# Ranking mutations in a minibinder against a HIT family hydrolase

The starting design was a helical minibinder of 65 residues, and it had no reliably predicted position on its target, a protein annotated as a diadenosine tetraphosphate (Ap4A) hydrolase or related HIT family hydrolase. Nothing was measured in a lab: structures and outcomes alike were computed.

Target sequence: MKSGGDSRCPFCQDMPWALHNELGFAVYDRTPVNPGHLLLIPFRHVADWFDCTPQEHQALLELAAQGRALLLREHRPDGFNLGVNCGRAAGQSIFHVHLHLIPRYDGDMAEPLGGVRGVIPARQKY

Starting binder: MTREERLERNRRRIEIFRKAMAAAYEKDPGFEEAFLNAGGSAEAFRRVLAYYYRKYVGGDLSPRR

This is the structural model for those sequences.
């Protein structure tokens, strides 16, 4: 049972999760960055990553490890980005925590160095 | 597999993915359900992408049977 659910929140609805544990679940992103892009989501409706309990943080990181293993078997990526948008200024548009697990494939972009620095594209290179 | 071969495989895979997703989002009211139903398996996901690529982008990606 989801605690504090919001009927208008898409992540509070029944979703066809690929993985789950006691406090969270993983689903494939409907607008994936790359093949296999997973979202890792707590069952509880909590808007900000920093308002998750330590147990929720642990559960989501455990799902990230399980998700990585699943994606290595199913998609054979060459790497991953792991990230969360915290707040509107950082691009959060759904205010229910979702941690992105994004598989990366050598060649998926011309200049990948910098990684998550690319949230500001002009500042990706260092 | 050589580095060059791996890069070419990945470039083609990503090209197909991006074209198929763009076409599906623009043209098919059933795409969301098909994508969700495929979401538990890489094989099923690839079949959904190949179907939408053939349907809306072109080219014969289906294996012959």
């Amino acid at each position: 049972m989801k605690s504090g659910g919001d009927s208008r929140c898409p992540f509070c609805q029944d979703m066809p999760w690929a993985l789950h544990n006691e406090l969270g679940f993983a689903v494939y992103d409907r607008t994936p960055v790359n093949p296999g892009h997973l979202l890792l989501i707590p069952f509880r409706h909590v808007a900000d990553w920093f308002d998750c309990t330590p147990q929720e943080h642990q559960a989501l990181l455990e799902l990230a490890a399980q998700g990585r293993a699943l994606l290595l078997r199913e998609h054979r990526p060459d790497g991953f980005n792991l990230g969360v948008n915290c707040g509107r200024a950082a691009g959060q548009s759904i205010f229910h925590v979702h941690l992105h697990l994004i598989p990366r494939y050598d060649g998926d972009m011309a200049e990948p160095l910098g990684g998550v620095r690319g949230v500001i594209p002009a500042r990706q290179k260092y | 597999m050589t580095r060059e071969e791996r890069l070419e495989r990945n470039r083609r895979r990503i090209e197909i993915f991006r074209k198929a997703m763009a076409a599906a989002y623009e043209k098919d009211p059933g795409f969301e359900e098909a994508f969700l139903n495929a979401g538990g398996s890489a094989e099923a996901f690839r079949r959904v992408l190949a179907y939408y690529y053939r349907k809306y982008v072109g080219g014969d990606l289906s294996p012959r049977r």

Each variant was made from the best design so far, called the template, and compared with it. Mutations were always in the binder.

## L to V at position 7

L7 lay in the first helix, with no contacts that could be trusted. Changing it to valine improved predicted binding, and the variant became the template.

The binder now had a credible pose, with V7 resting against target D106. A side chain that branches close to the backbone may fit beside this target loop better than leucine does.

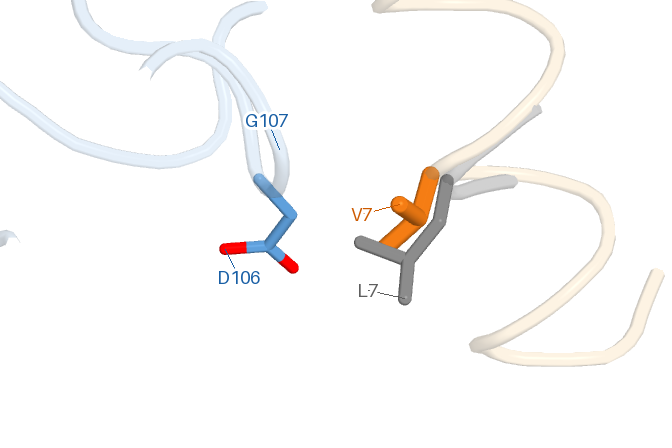
L to V at position 7, with the old side chain in gray, the new one in orange and target D106 and G107 in blue. Only one of the repeated predictions is pictured each time, with dashes for its possible hydrogen bonds; the text goes by what most predictions agree on, which may be fewer bonds.

## N to H at position 10

N10, also in the first helix, hydrogen-bonded to target D78 and the backbone of D106, and lay against Y105. Histidine brought a loss of predicted affinity, so N10 stayed.

The binder could no longer be placed with confidence. Asparagine's compact amide can both donate and accept hydrogen bonds, and a bulkier ring probably could not reproduce its geometry.

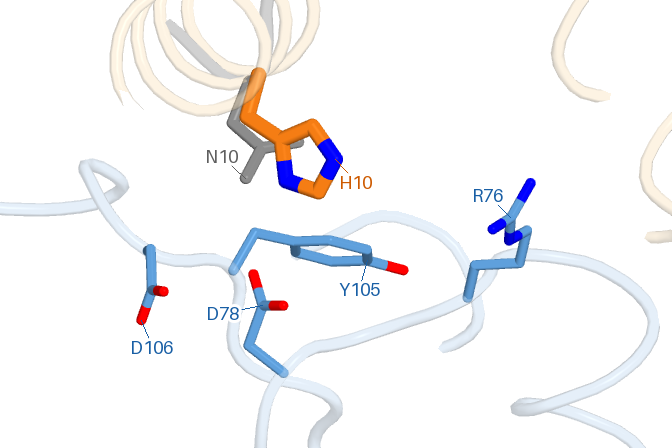
N to H at position 10, with target R76, D78, Y105 and D106.

## Y to T at position 25

Farther along that helix, Y25 hydrogen-bonded to the backbone of target R30 and touched T31. With threonine, binding was expected to decrease relative to the template, which kept Y25.

T25 made no lasting contact, and binder R13 lost its hold on target H75 and Y105. Threonine also has a hydroxyl, but was probably too short to reach the target loop.

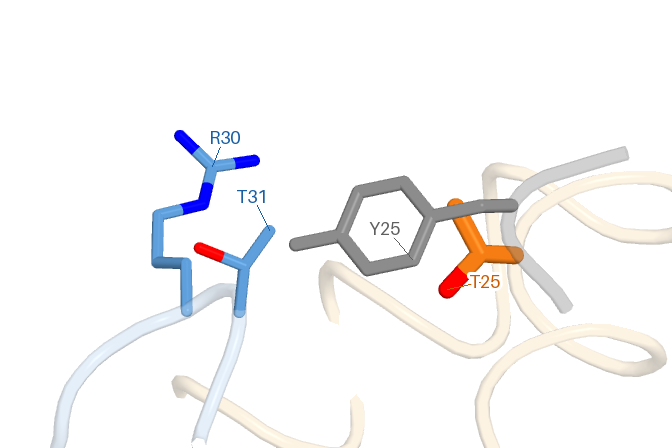
Y to T at position 25, with target R30 and T31.

## V to I at position 7

The template's V7 sat against target D106. For isoleucine, predicted binding was steady, and valine was retained.

I7 touched the same residue, while binder I14 gained contact with target D108. Valine and isoleucine both branch at the beta carbon and leucine does not, which suggests that shape mattered more than size here.

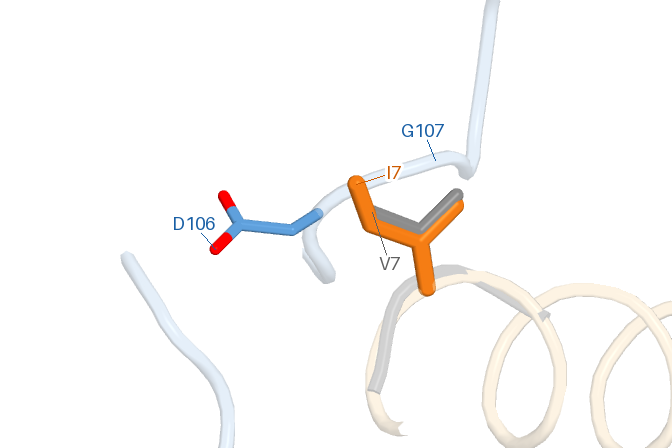
V to I at position 7, with target D106 and G107.

## G to M at position 39

G39, in the second helix, only grazed target Y28. The computed verdict on methionine was beneficial, and it entered the template.

M39 packed against target M15, V27 and R30 and formed a backbone hydrogen bond with Y28. Binder G40 gained a backbone bond with target P16, and binder F45 met target P32, though some contacts went, including the bond from binder Y25 to target R30. A long nonpolar side chain probably covered surface that glycine left exposed.

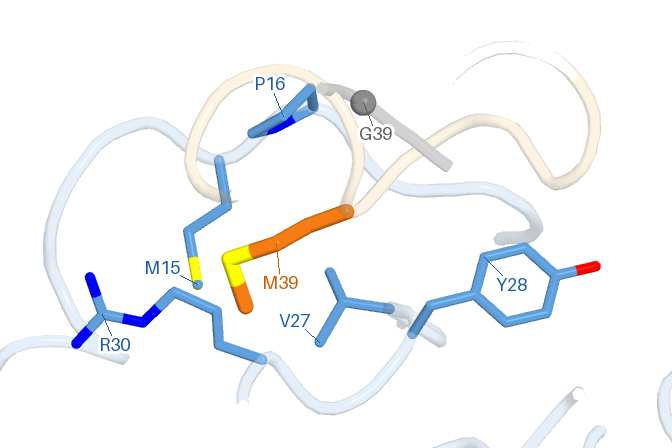
G to M at position 39, with the old binder laid onto the new pose beside target M15, P16, V27, Y28 and R30.

## R to Q at position 11, R to E at position 13 and F to K at position 45

In the first helix, R11 touched target G107, while R13 bonded to the backbone of target H75 and leaned on Y105. F45, in the third helix, met target P32. The predicted effect of the three mutations was unfavorable, and none was kept.

The pose shifted. Q11 hydrogen-bonded to the backbone of target G107, and K45 formed a salt bridge with target E74 and a hydrogen bond to H75, but E13 had no stable partner. New polar contacts were evidently not enough, although no single mutation can be blamed.

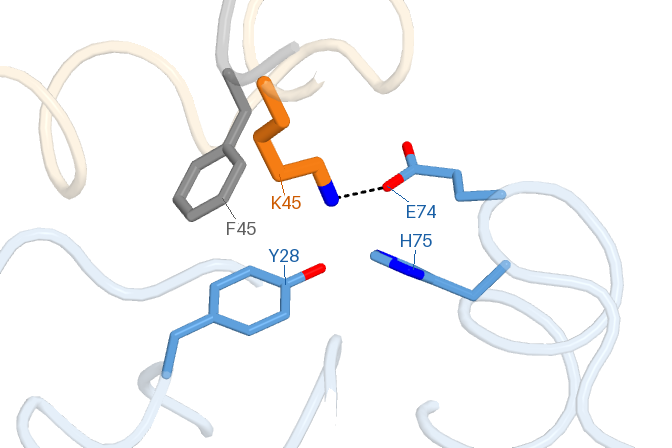
F to K at position 45, with the old binder laid onto the new pose beside target Y28, E74 and H75.

## L to V at position 49

L49, in the third helix, had no consistent contact with the target. Valine improved modelled binding and was carried forward.

V49 also stayed off the interface, but binder A42 now touched target E74, and binder F45 reached target Y28 and D29. Binder F17 lost target V33. The smaller side chain may have let the helix settle differently.

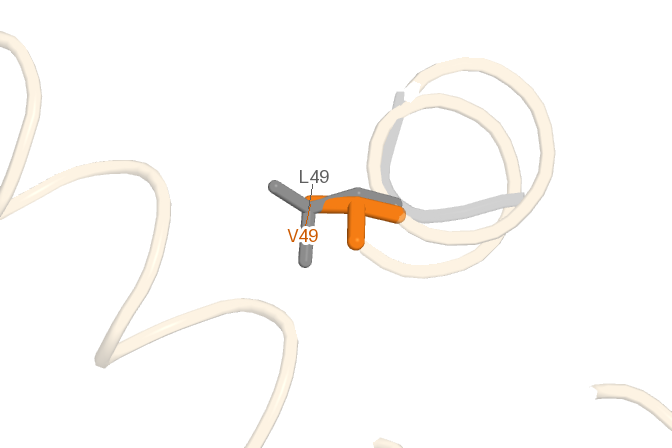
L to V at position 49, with no target residue near enough to draw.

## S to I at position 41

S41, in the loop between the second and third helices, brushed target Y28. Isoleucine led to a drop in predicted affinity, so serine remained.

The binder moved, leaving I41 in only faint contact with target E74. Binder L36 gained target Y28 and R30, while binder R11, F35 and M39 each gave up packing. A bulky, branched residue may have suited this turn less well than serine.

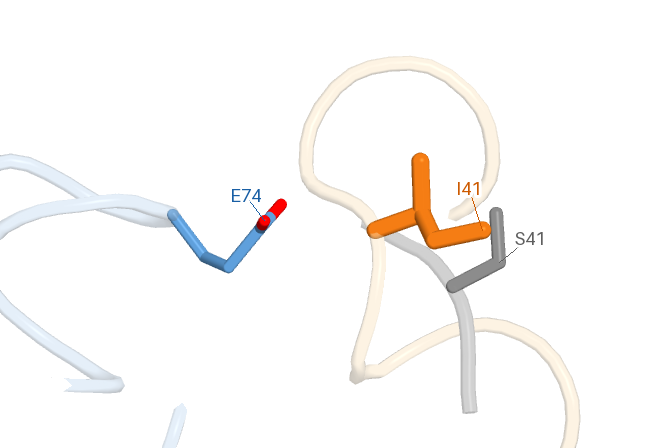
S to I at position 41, with the old binder laid onto the new pose beside target E74.

## G to F at position 40

In the same loop, G40 shared a backbone hydrogen bond with target P16. With phenylalanine, binding was expected to fall below that of the template, which kept G40.

F40 rested on P16 without the hydrogen bond, and binder A42 and F45 lost contact with target Y28. Glycine probably allowed a backbone shape that phenylalanine could not easily adopt.

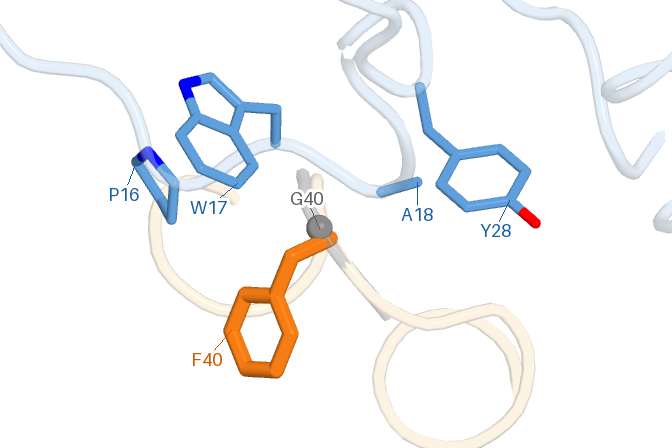
G to F at position 40, with target P16, W17, A18 and Y28.

## A to T at position 38

A38, in the second helix, made glancing contact with target Y28. For threonine, predicted binding was far lower, and alanine stayed.

T38 still only skimmed Y28, while binder F45 lost target Y28 and D29. These changes hardly explain so large a drop. Threonine favors helices less than alanine does and may have strained this one.

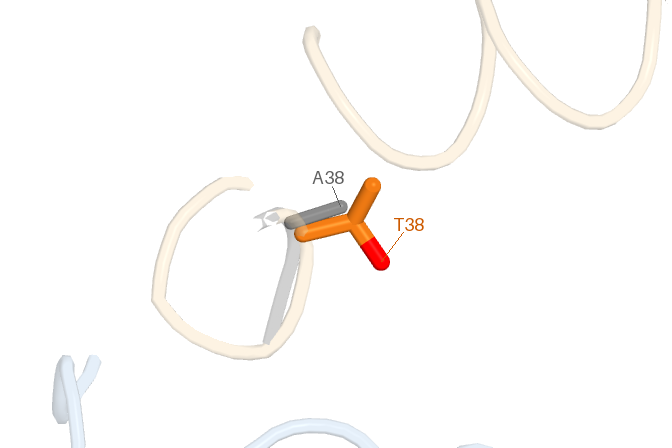
A to T at position 38, with no target residue near enough to draw.

## F to L at position 45

F45 now lay against target Y28, D29 and P32. Leucine was computed to be detrimental and was not adopted.

L45 held on to Y28 alone. Binder R18 traded a hydrogen bond to the backbone of target D108 for one to V33, and binder M39 lost target R30. In this pose, leucine apparently could not cover the same patch as the broad aromatic ring.

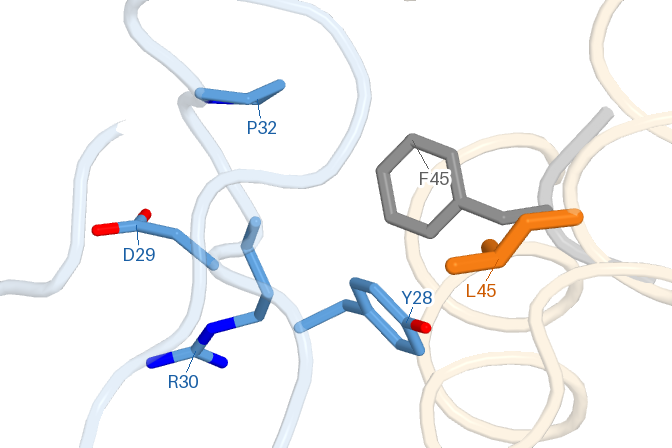
F to L at position 45, with target Y28, D29, R30 and P32.

## M to L at position 39

M39 touched target M15, V27 and R30 and bonded to the backbone of Y28. The predicted effect of leucine was essentially null, so the template kept methionine.

L39 preserved the V27 contact and the backbone bond, while binder F35 lost target R30. Either sizeable nonpolar residue seemed to serve, suggesting that methionine's extra reach was dispensable.

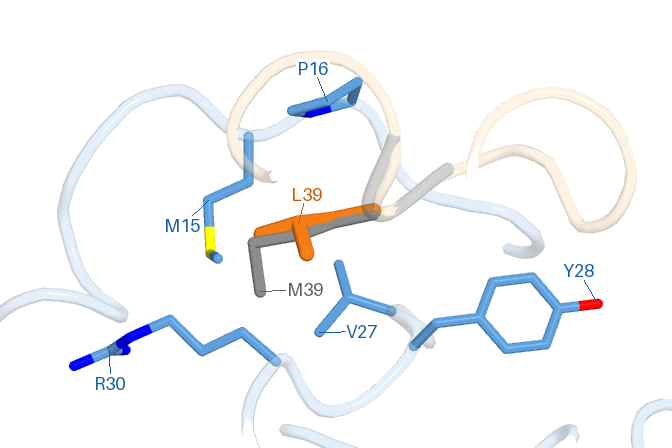
M to L at position 39, with target M15, P16, V27, Y28 and R30.

## F to A at position 31

F31, in the second helix, had no regular partner on the target. Alanine strengthened predicted binding and joined the template.

A31 had no partner either, but the interface rearranged. Binder L36 gained target Y28 and R30, and binder M39 packed against Y28, while binder R11, R13 and F35 lost contacts. Removing the large ring may have let the second helix present a different surface.

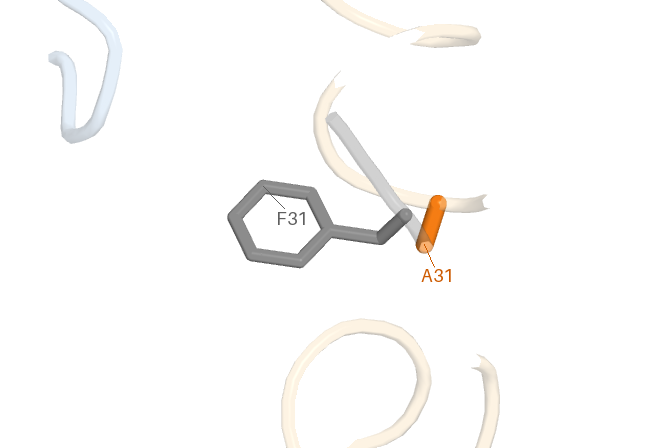
F to A at position 31, with the old binder laid onto the new pose and no target residue near enough to draw.

## E to K at position 33

E33, on the same helix, made no persistent target contact. With lysine, binding was expected to stay level with the template, which was left unchanged.

K33 did not engage the target either, which is probably why reversing the charge mattered so little.

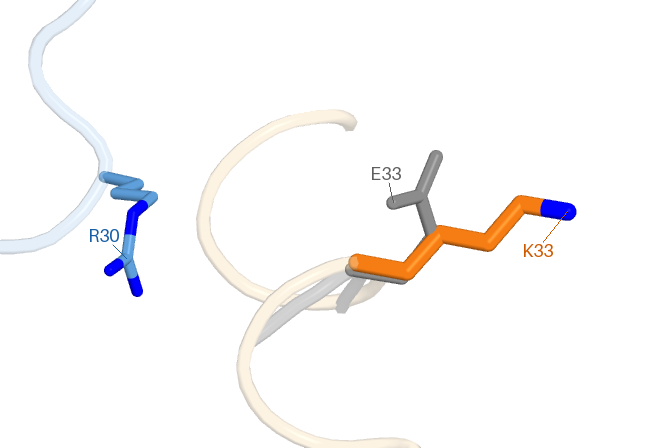
E to K at position 33, with target R30.

## F to R at position 45

In the current template, F45 rested on target P35 and H75. For arginine, predicted binding was much lower, and phenylalanine remained.

R45 touched target Y28 instead. Binder R13 regained its bond to the backbone of target H75, but binder L36 lost target Y28 and R30, and binder I14 lost target D108. A charge was probably costly to bury here, a reading consistent with the earlier variant containing K45.

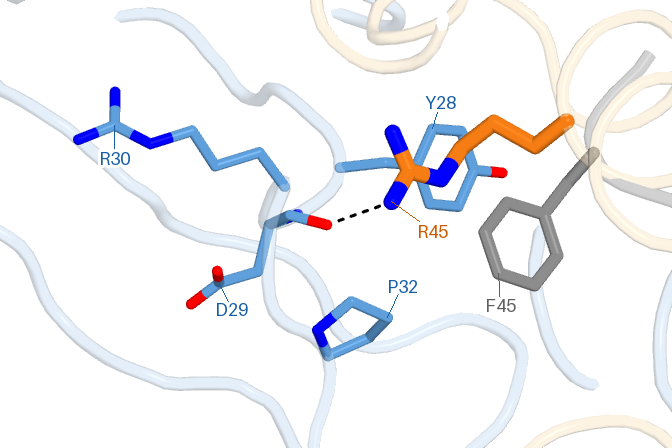
F to R at position 45, with the old binder laid onto the new pose beside target Y28, D29, R30 and P32.

## I to L at position 16, F to L at position 45 and R to L at position 64

Neither I16 in the first helix nor R64 in the tail held a target contact, while F45 touched target P35 and H75. The computed verdict on the combination was beneficial, and all three mutations were kept.

L16 and L64 stayed off the interface, and L45 retained P35. Binder A42 gained a backbone hydrogen bond with target E74 and packed against H75, though binder R13, I14 and M39 lost some packing. L45 alone had been unfavorable in an earlier template, so the changed pose or its companion mutations may have made the difference. None can be credited individually.

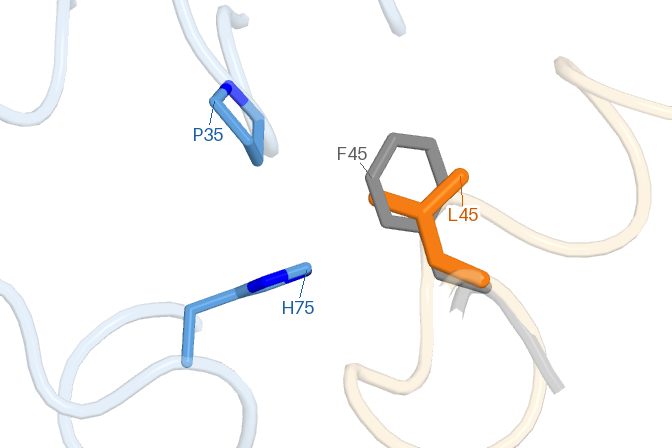
F to L at position 45, with target P35 and H75.

## The resulting design

That last variant was the best overall, with predicted binding far better than the start's. It carried V7, L16, A31, M39, L45, V49 and L64, and its interface was confidently modelled.

Final binder: MTREERVERNRRRIELFRKAMAAAYEKDPGAEEAFLNAMGSAEALRRVVAYYYRKYVGGDLSPLR

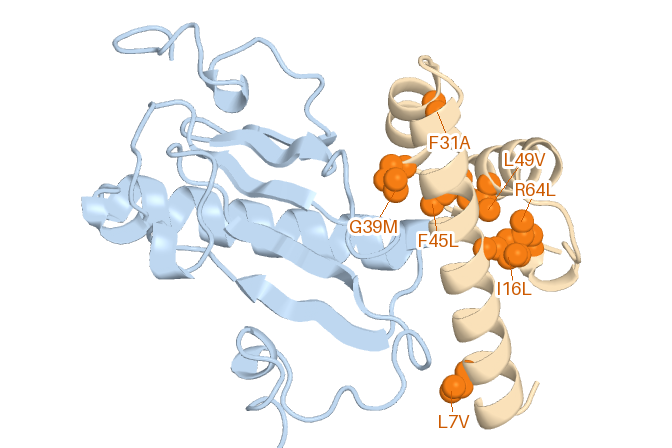
The final complex, with the target in pale blue, the binder in pale orange and side chains that differ from the start as orange spheres.

## What this target wants from a binder

The predictions favor a first helix that meets the target's acidic residues with charged and polar partners. Binder R3 and R6 formed salt bridges with target D106, and R6 also with D78, though neither arginine was varied. Beside them, the predictions favor asparagine at position 10 for its hydrogen bonds, and valine or isoleucine at position 7.

Along the target stretch from Y28 to G36, they favor nonpolar packing, supplied by binder I14, F17, M21, L36, M39 and L45. Binder R18 and Y25 added hydrogen bonds, binder E32 paired with target R30, and binder A42 met target E74 and H75. Position 39 suited methionine or leucine, and position 45 suited phenylalanine or, depending on context, leucine. Away from the interface, smaller residues at positions 31 and 49 were preferred.

The predictions argue against a charge at position 45, histidine at 10 and a short side chain such as threonine at 25. They also favor keeping binder A38, G40 and S41 small, since added bulk at each lowered expected binding.